# Recognizing an acidic surface on glycine cleavage system H protein

A surface crowded with carboxylates poses a problem for any binding partner. Water already solvates these groups well, so a salt bridge must repay the cost of displacing it, and there is little nonpolar area to bury in compensation. The site studied here, on a bacterial glycine cleavage system H protein, was of this kind, and its partner was a helical minibinder of 68 residues. All structures and binding effects described here were computed, and none was measured.

Target sequence: METYFTKEHEWVKVKEGVAAVGITEYAAHQLGDVTFVELPQVGKQVKQFEVLAAIESVKAASDIYAPVSGKVTQVNEALDDRPEIVNEAAEEAGWIAWIEMGDTSELNGLLTREQYDEYLKGLE

Starting binder sequence: SFLTPRYRRLAEKRKRILRRLADELEAADGSEEARRLVARVRRHIERMDNETLKRLLNEAAIMIKAAQ

In the starting model, the binder's first helix ran from target strand residues F36 and E38 to the target segment spanning D80 to E84. Its third helix met target D33, T35 and E56. Each candidate was made from the working design, meaning the best sequence up to that point, and was judged against it. Residues below belong to the binder unless identified as the target's.

## Y7E+K54R

The complex with the Y7E+K54R variant was predicted to be far tighter than the starting complex. Position 7, in the first helix, made no lasting target contact as either tyrosine or glutamate. In the third helix, R54 lay against target E56 as the lysine had, while elsewhere R20 lost its packing against target R82. Arginine's broad guanidinium group may have suited the neighboring carboxylate, but the contacts did not explain so large a gain, and neither substitution could be credited alone. Both entered the working design.

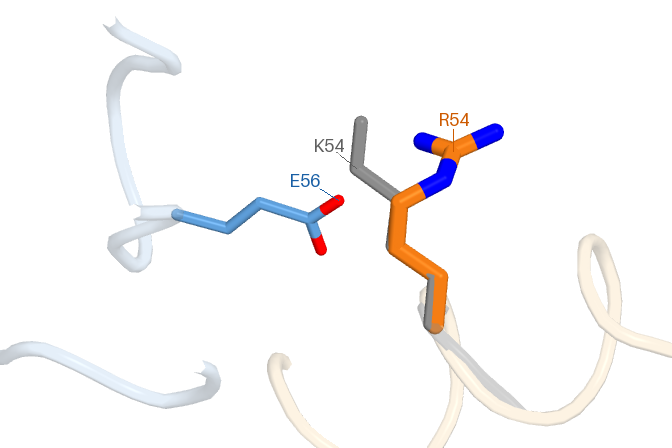
K54R beside target E56, with the old side chain in gray, the new one in orange and the target in blue. Each close-up shows one of several predicted models, with close polar atoms joined by dashes; some don't hold up in repeat predictions, and the text doesn't count them.

## K13G+R20P

Following K13G+R20P, the binder was predicted to hold the target far more weakly. K13 had rested against target F36 and paired with target D80, while R20 had engaged the target's D81 backbone and E84 carboxylate. The candidate could not be placed reliably and was discarded. Besides removing these side chains, it probably destabilized the first helix, since glycine adds flexibility and proline interrupts backbone hydrogen bonding.

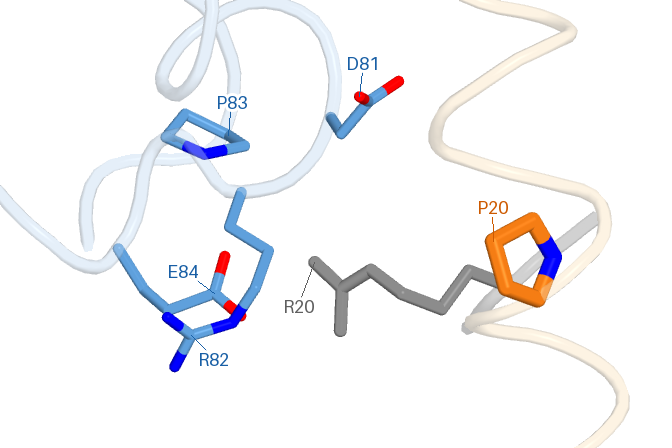
R20P laid onto the earlier design's pose, near target D81, R82, P83 and E84.

## R6K

The R6K variant was expected to bind far less tightly than the working design. Lysine preserved the first helix's salt bridge to target E38. Elsewhere, R54 gained a bridge to target E56, and I17 lost the contact it made with target F36 in the working design. Positive charge alone was apparently insufficient at position 6, where arginine's reach and hydrogen-bonding geometry may have helped seat the helix. R6 was retained.

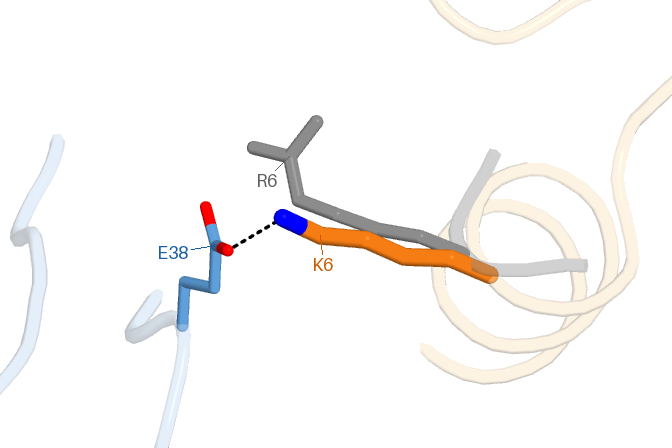
R6K and target E38.

## N58S

Examined in silico, N58S looked like an improvement in binding. Asparagine in the third helix had formed a hydrogen bond to target T35, whereas serine settled against target V58. An exposed hydrogen bond often contributes little because water offers the same interaction, so the exchange for a packing contact may have been favorable. S58 joined the working design.

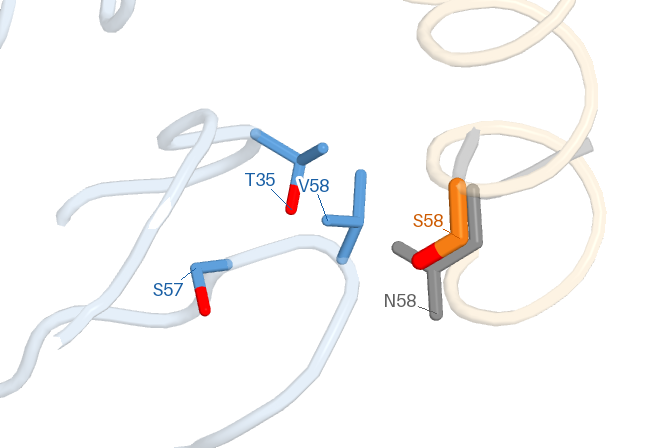
N58S with target T35, S57 and V58.

## R6A+L10K

R6A+L10K appeared to impair predicted binding severely. Alanine gave up the salt bridge to target E38, and K10, one helical turn along, formed its own while keeping leucine's contacts with target F36 and E38. L57 gained contact with target T35, but I17 parted from target F36. Supplying the charge from another position evidently did not reproduce the original arrangement, and the pair was set aside.

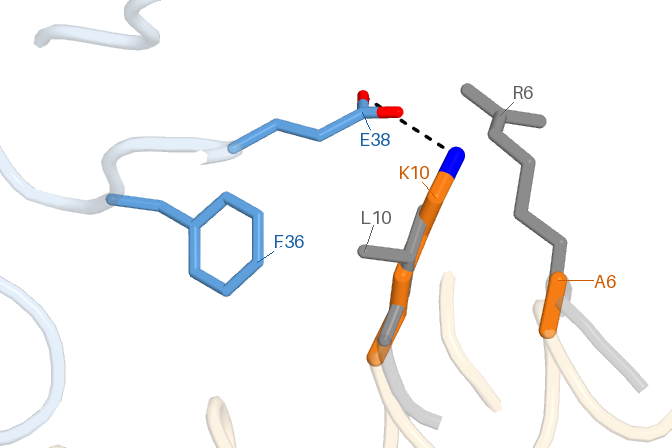
R6A+L10K opposite target F36 and E38.

## R54L

For R54L, the prediction in brief was much worse binding. Arginine had lain along target E56, and with leucine no dependable bound arrangement emerged. A branched hydrocarbon offers a carboxylate neither charge nor hydrogen bonds, which may explain why lysine and arginine were accommodated here more readily. The working design kept R54.

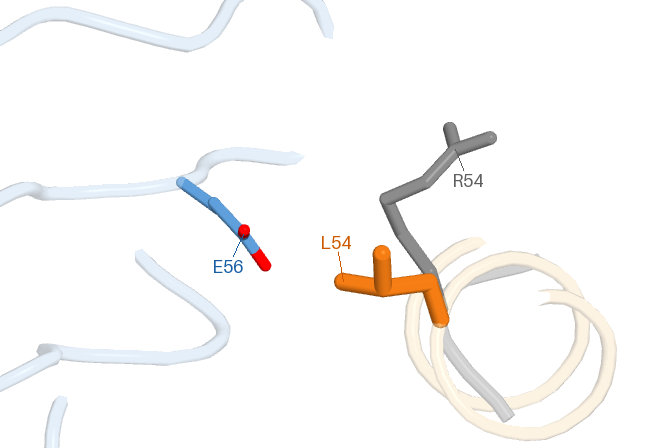
R54L next to target E56.

## R20H

The complex with the R20H variant was computed to be far weaker than that of the working design. R20 had hydrogen-bonded to the backbone of target D81, paired with target E84 and leaned against target R82 despite their like charges. Histidine, shorter and mostly neutral, maintained none of these contacts. S58 gained a hydrogen bond to the target V58 backbone, and E24 no longer sat near the like-charged target E84, but these changes apparently could not compensate. The candidate was dropped.

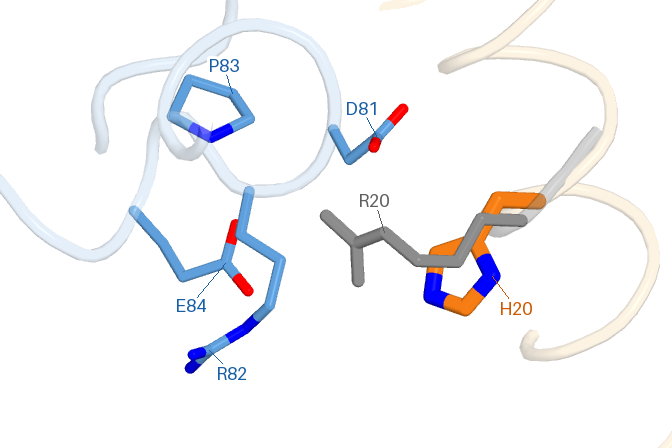
R20H facing target D81, R82, P83 and E84.

## I17M

After I17M, modelled binding was much weaker. Isoleucine in the first helix had fitted among target F36, D80, D81 and P83, of which methionine retained only D81 and P83. S58 traded its packing against target V58 for a backbone hydrogen bond, and E24 moved clear of target E84. The compact, branched isoleucine probably filled this space better than a flexible chain could, and it stayed.

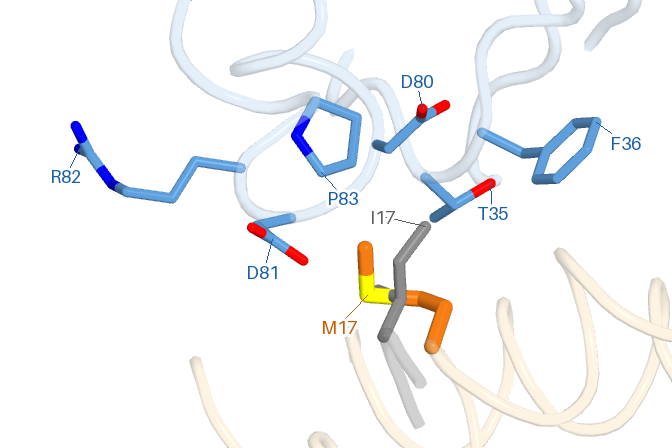
I17M among target T35, F36, D80, D81, R82 and P83.

## K65Q

Compared with the working design, K65Q was expected to bind far less tightly. Lysine had tied the end of the third helix to target D33 through a salt bridge, whereas glutamine only grazed that aspartate. The result suggested that a neutral polar group could not replace the ion pair, and K65 remained.

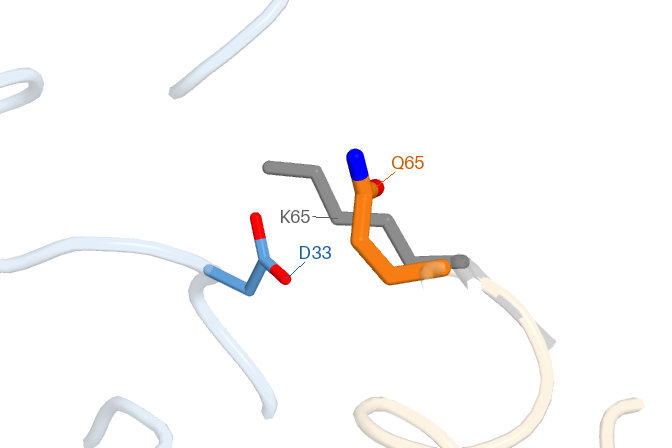
K65Q near target D33.

## R6Y+L10F

In silico, R6Y+L10F looked like a large setback for binding. Tyrosine abandoned the salt bridge to target E38 and merely brushed target Q41, while F10 covered target F36 and E38 as leucine had. R14 picked up a bridge to target E38 without rescuing the candidate. Lost charge and added aromatic bulk could both have contributed, and neither substitution was kept.

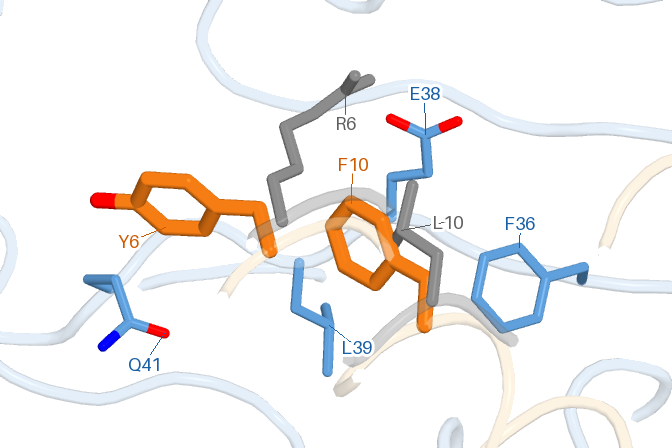
R6Y+L10F with target F36, E38, L39 and Q41.

## R16K+L57N

R16K+L57N appeared to weaken computed binding greatly. K16, in the first helix, preserved the salt bridge to target D81 and also rested against that residue. N57, in the third, only skimmed target T35, as leucine had. These contacts did not explain the loss, although asparagine is a poorer helix former than leucine and might have loosened the binder itself. The pair was not adopted.

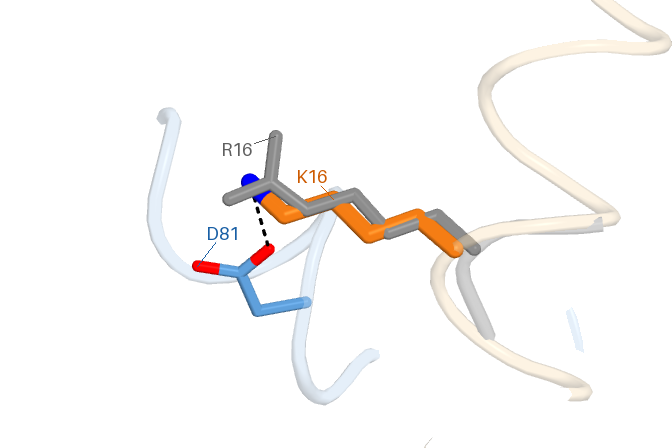
R16K beside target D81.

## R20S+S58N

The short verdict on R20S+S58N was much poorer predicted binding, and no trustworthy pose was obtained. Serine was presumably too short to reproduce the contacts of R20 with target D81, R82 and E84. S58N meanwhile reversed a favorable substitution, removing the serine that had met target V58. Both probably contributed, and the working design stood.

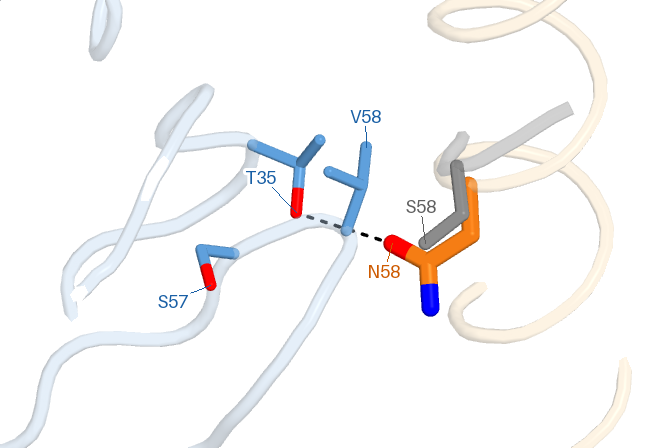
S58N alongside target T35, S57 and V58.

## R6E+R14K

The complex with the R6E+R14K variant was predicted to be far looser, and its geometry was uncertain. R6 had paired with target E38, so glutamate would have replaced attraction with repulsion. R14, also in the first helix, had lain against target F36 while bridging to target E56, a dual role that lysine might fill less well. The charge reversal was the more obvious liability, but the effects were not separated. Both substitutions were rejected.

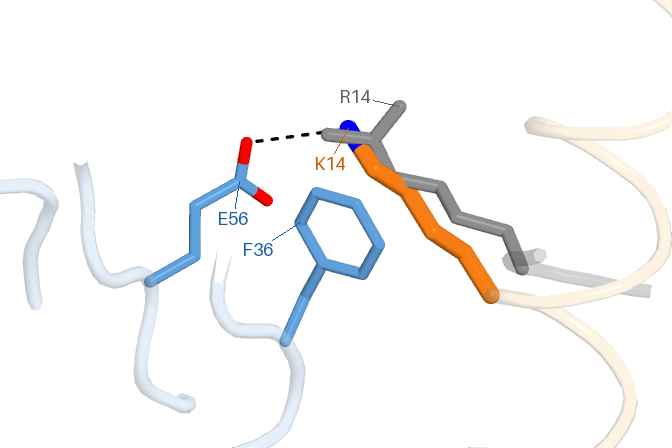
R14K with target F36 and E56.

## L10F

With L10F alone, the binder was predicted to hold the target much more weakly. Phenylalanine touched target F36 and E38 just as leucine had, so the identity of its neighbors did not account for the decline. The larger, rigid ring may have fitted them less comfortably. This substitution could thus have contributed substantially to the R6Y+L10F result, and L10 was retained.

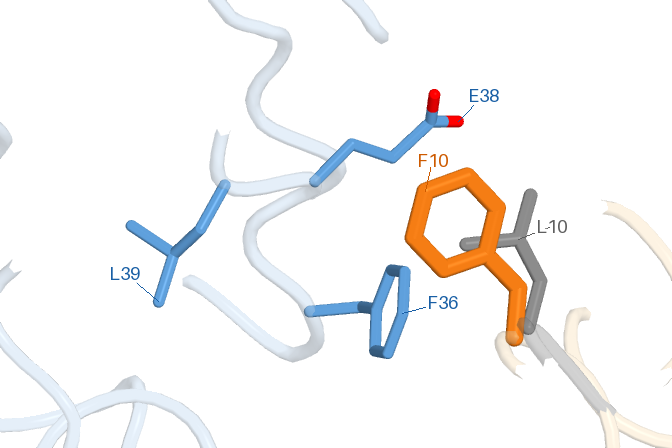
L10F opposite target F36, E38 and L39.

## L57Q

The L57Q variant was expected to bind much less tightly than the working design. Leucine had made only glancing contact with target T35. Glutamine formed a hydrogen bond to that residue's backbone, but R54 lost its contact with target E56. Together with R16K+L57N, this hinted that a nonpolar residue at position 57 helped to support or orient the third helix. Leucine stayed in place.

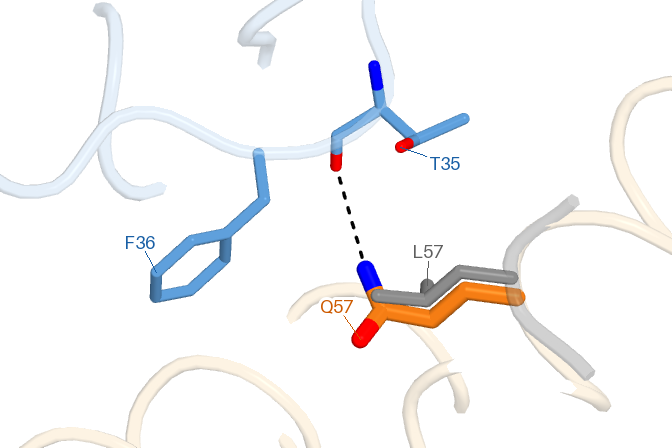
L57Q near target T35 and F36.

## R14M+R16N

On computational inspection, R14M+R16N looked like a steep decline in binding, with no well-defined complex. The arginines had formed salt bridges to target E56 and D81, respectively. Methionine might still have covered target F36 as R14 did, but neither replacement could form an ion pair. Loss of charge complementarity was a plausible cause, and the candidate went no further.

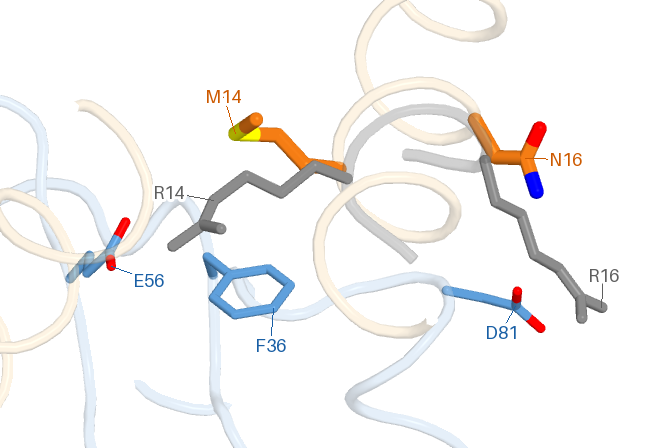
R14M+R16N laid onto the earlier design's pose, with target F36, E56 and D81.

## S58K

S58K appeared to leave predicted binding about the same. Lysine lay against target V58 as serine had, and its charge found no salt-bridge partner. Since side chains of such different lengths fared alike, small size was unlikely to explain serine's advantage over asparagine; the shared contact with the target valine was a better fit to the evidence. The working design kept S58.

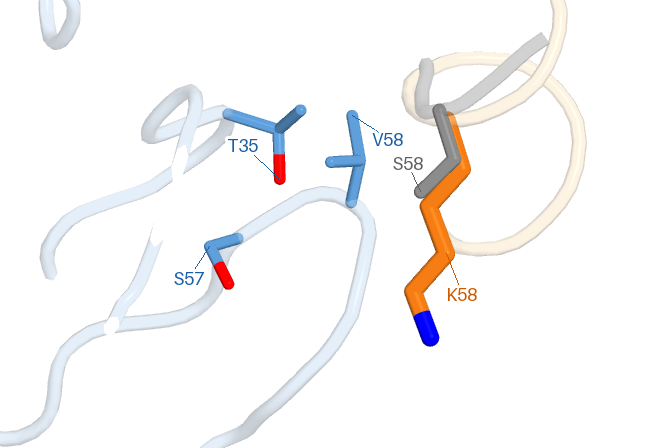
S58K beside target T35, S57 and V58.

## I17R+R20H

Put briefly, the prediction for I17R+R20H was far worse binding, and the variant had no reliable placement. Arginine introduced a long, charged chain where isoleucine had nestled among target F36, D80, D81 and P83. Histidine removed the arginine that had engaged target D81, R82 and E84. Because R20H had been very unfavorable alone, the separate effect of I17R could not be judged. Neither was carried forward.

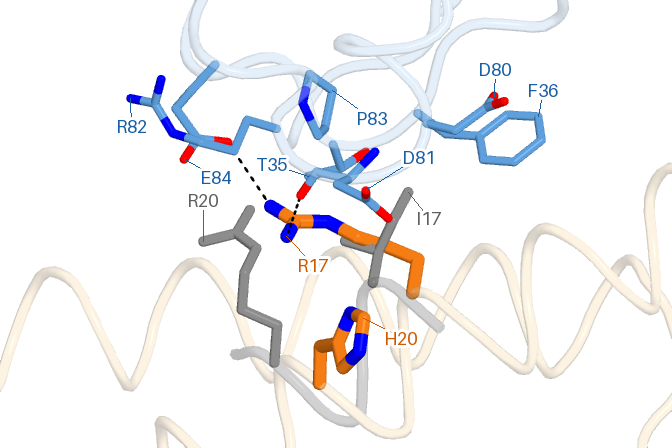
I17R+R20H laid onto the earlier design's pose, among target T35, F36 and D80 through E84.

## R16K+A61V

The complex with the R16K+A61V variant was modelled as tighter than that of the working design. K16 maintained the salt bridge to target D81. In the third helix, alanine had scarcely reached target T35 and V58, whereas valine fitted against both and against target D33. Filling this gap was the likelier source of the gain, although A61V was not examined alone. The result also pointed toward L57N as the liability in R16K+L57N. Both R16K and A61V were adopted.

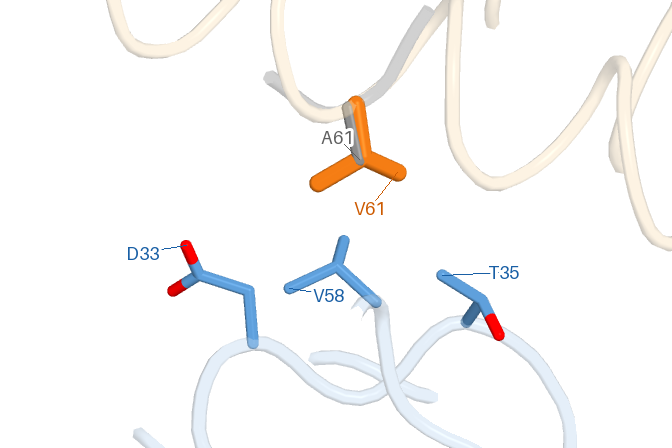
A61V with target D33, T35 and V58.

## The resulting design

The best design of the series carried Y7E+R16K+K54R+N58S+A61V. It was predicted to bind far better than the starting sequence, and its interface was modelled with confidence.

Final binder sequence: SFLTPRERRLAEKRKKILRRLADELEAADGSEEARRLVARVRRHIERMDNETLRRLLSEAVIMIKAAQ

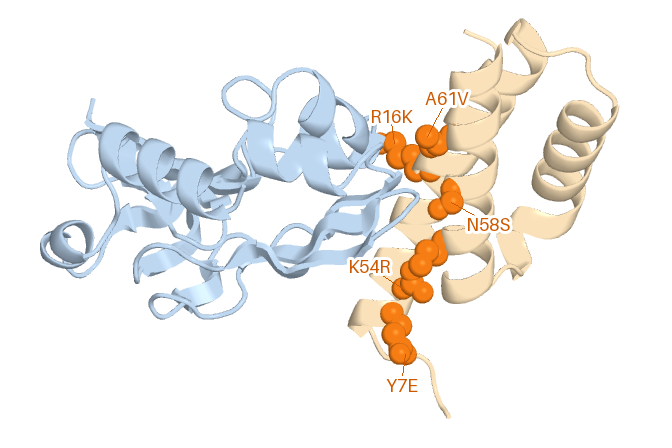
The whole final complex, with the target in pale blue, the binder in pale orange and the side chains that differ from the start as orange spheres.

## What the site asked of a binder

The predictions favored a compact nonpolar center surrounded by well-placed cations. On the first helix, L10 and I17 covered target F36, with I17 extending to target P83. Around them, R6 paired with target E38, K13 with target D80, R14 with target E56 and R20 with target E84. Single substitutions supported arginine at positions 6 and 20, whereas the case for K13 and R14 rested on contacts and paired changes. Position 16 reached target D81 with either lysine or arginine.

On the third helix, the favored design placed arginine at position 54 against target E56 and lysine at 65 against target D33. Between them, S58, V61 and I62 gathered around target V58, with lysine an acceptable alternative at 58. Leucine was preferred at 57 despite its slight contact with the target.

The predictions argued against neutralizing or reversing the interfacial cations, putting helix breakers in the first helix, or placing a polar amide at position 57. They also warned against apparently conservative exchanges: R6K preserved charge, and L10F and I17M preserved nonpolar character, yet each greatly weakened predicted binding. At these positions, the shape of the side chain appeared to matter as well as its chemical class.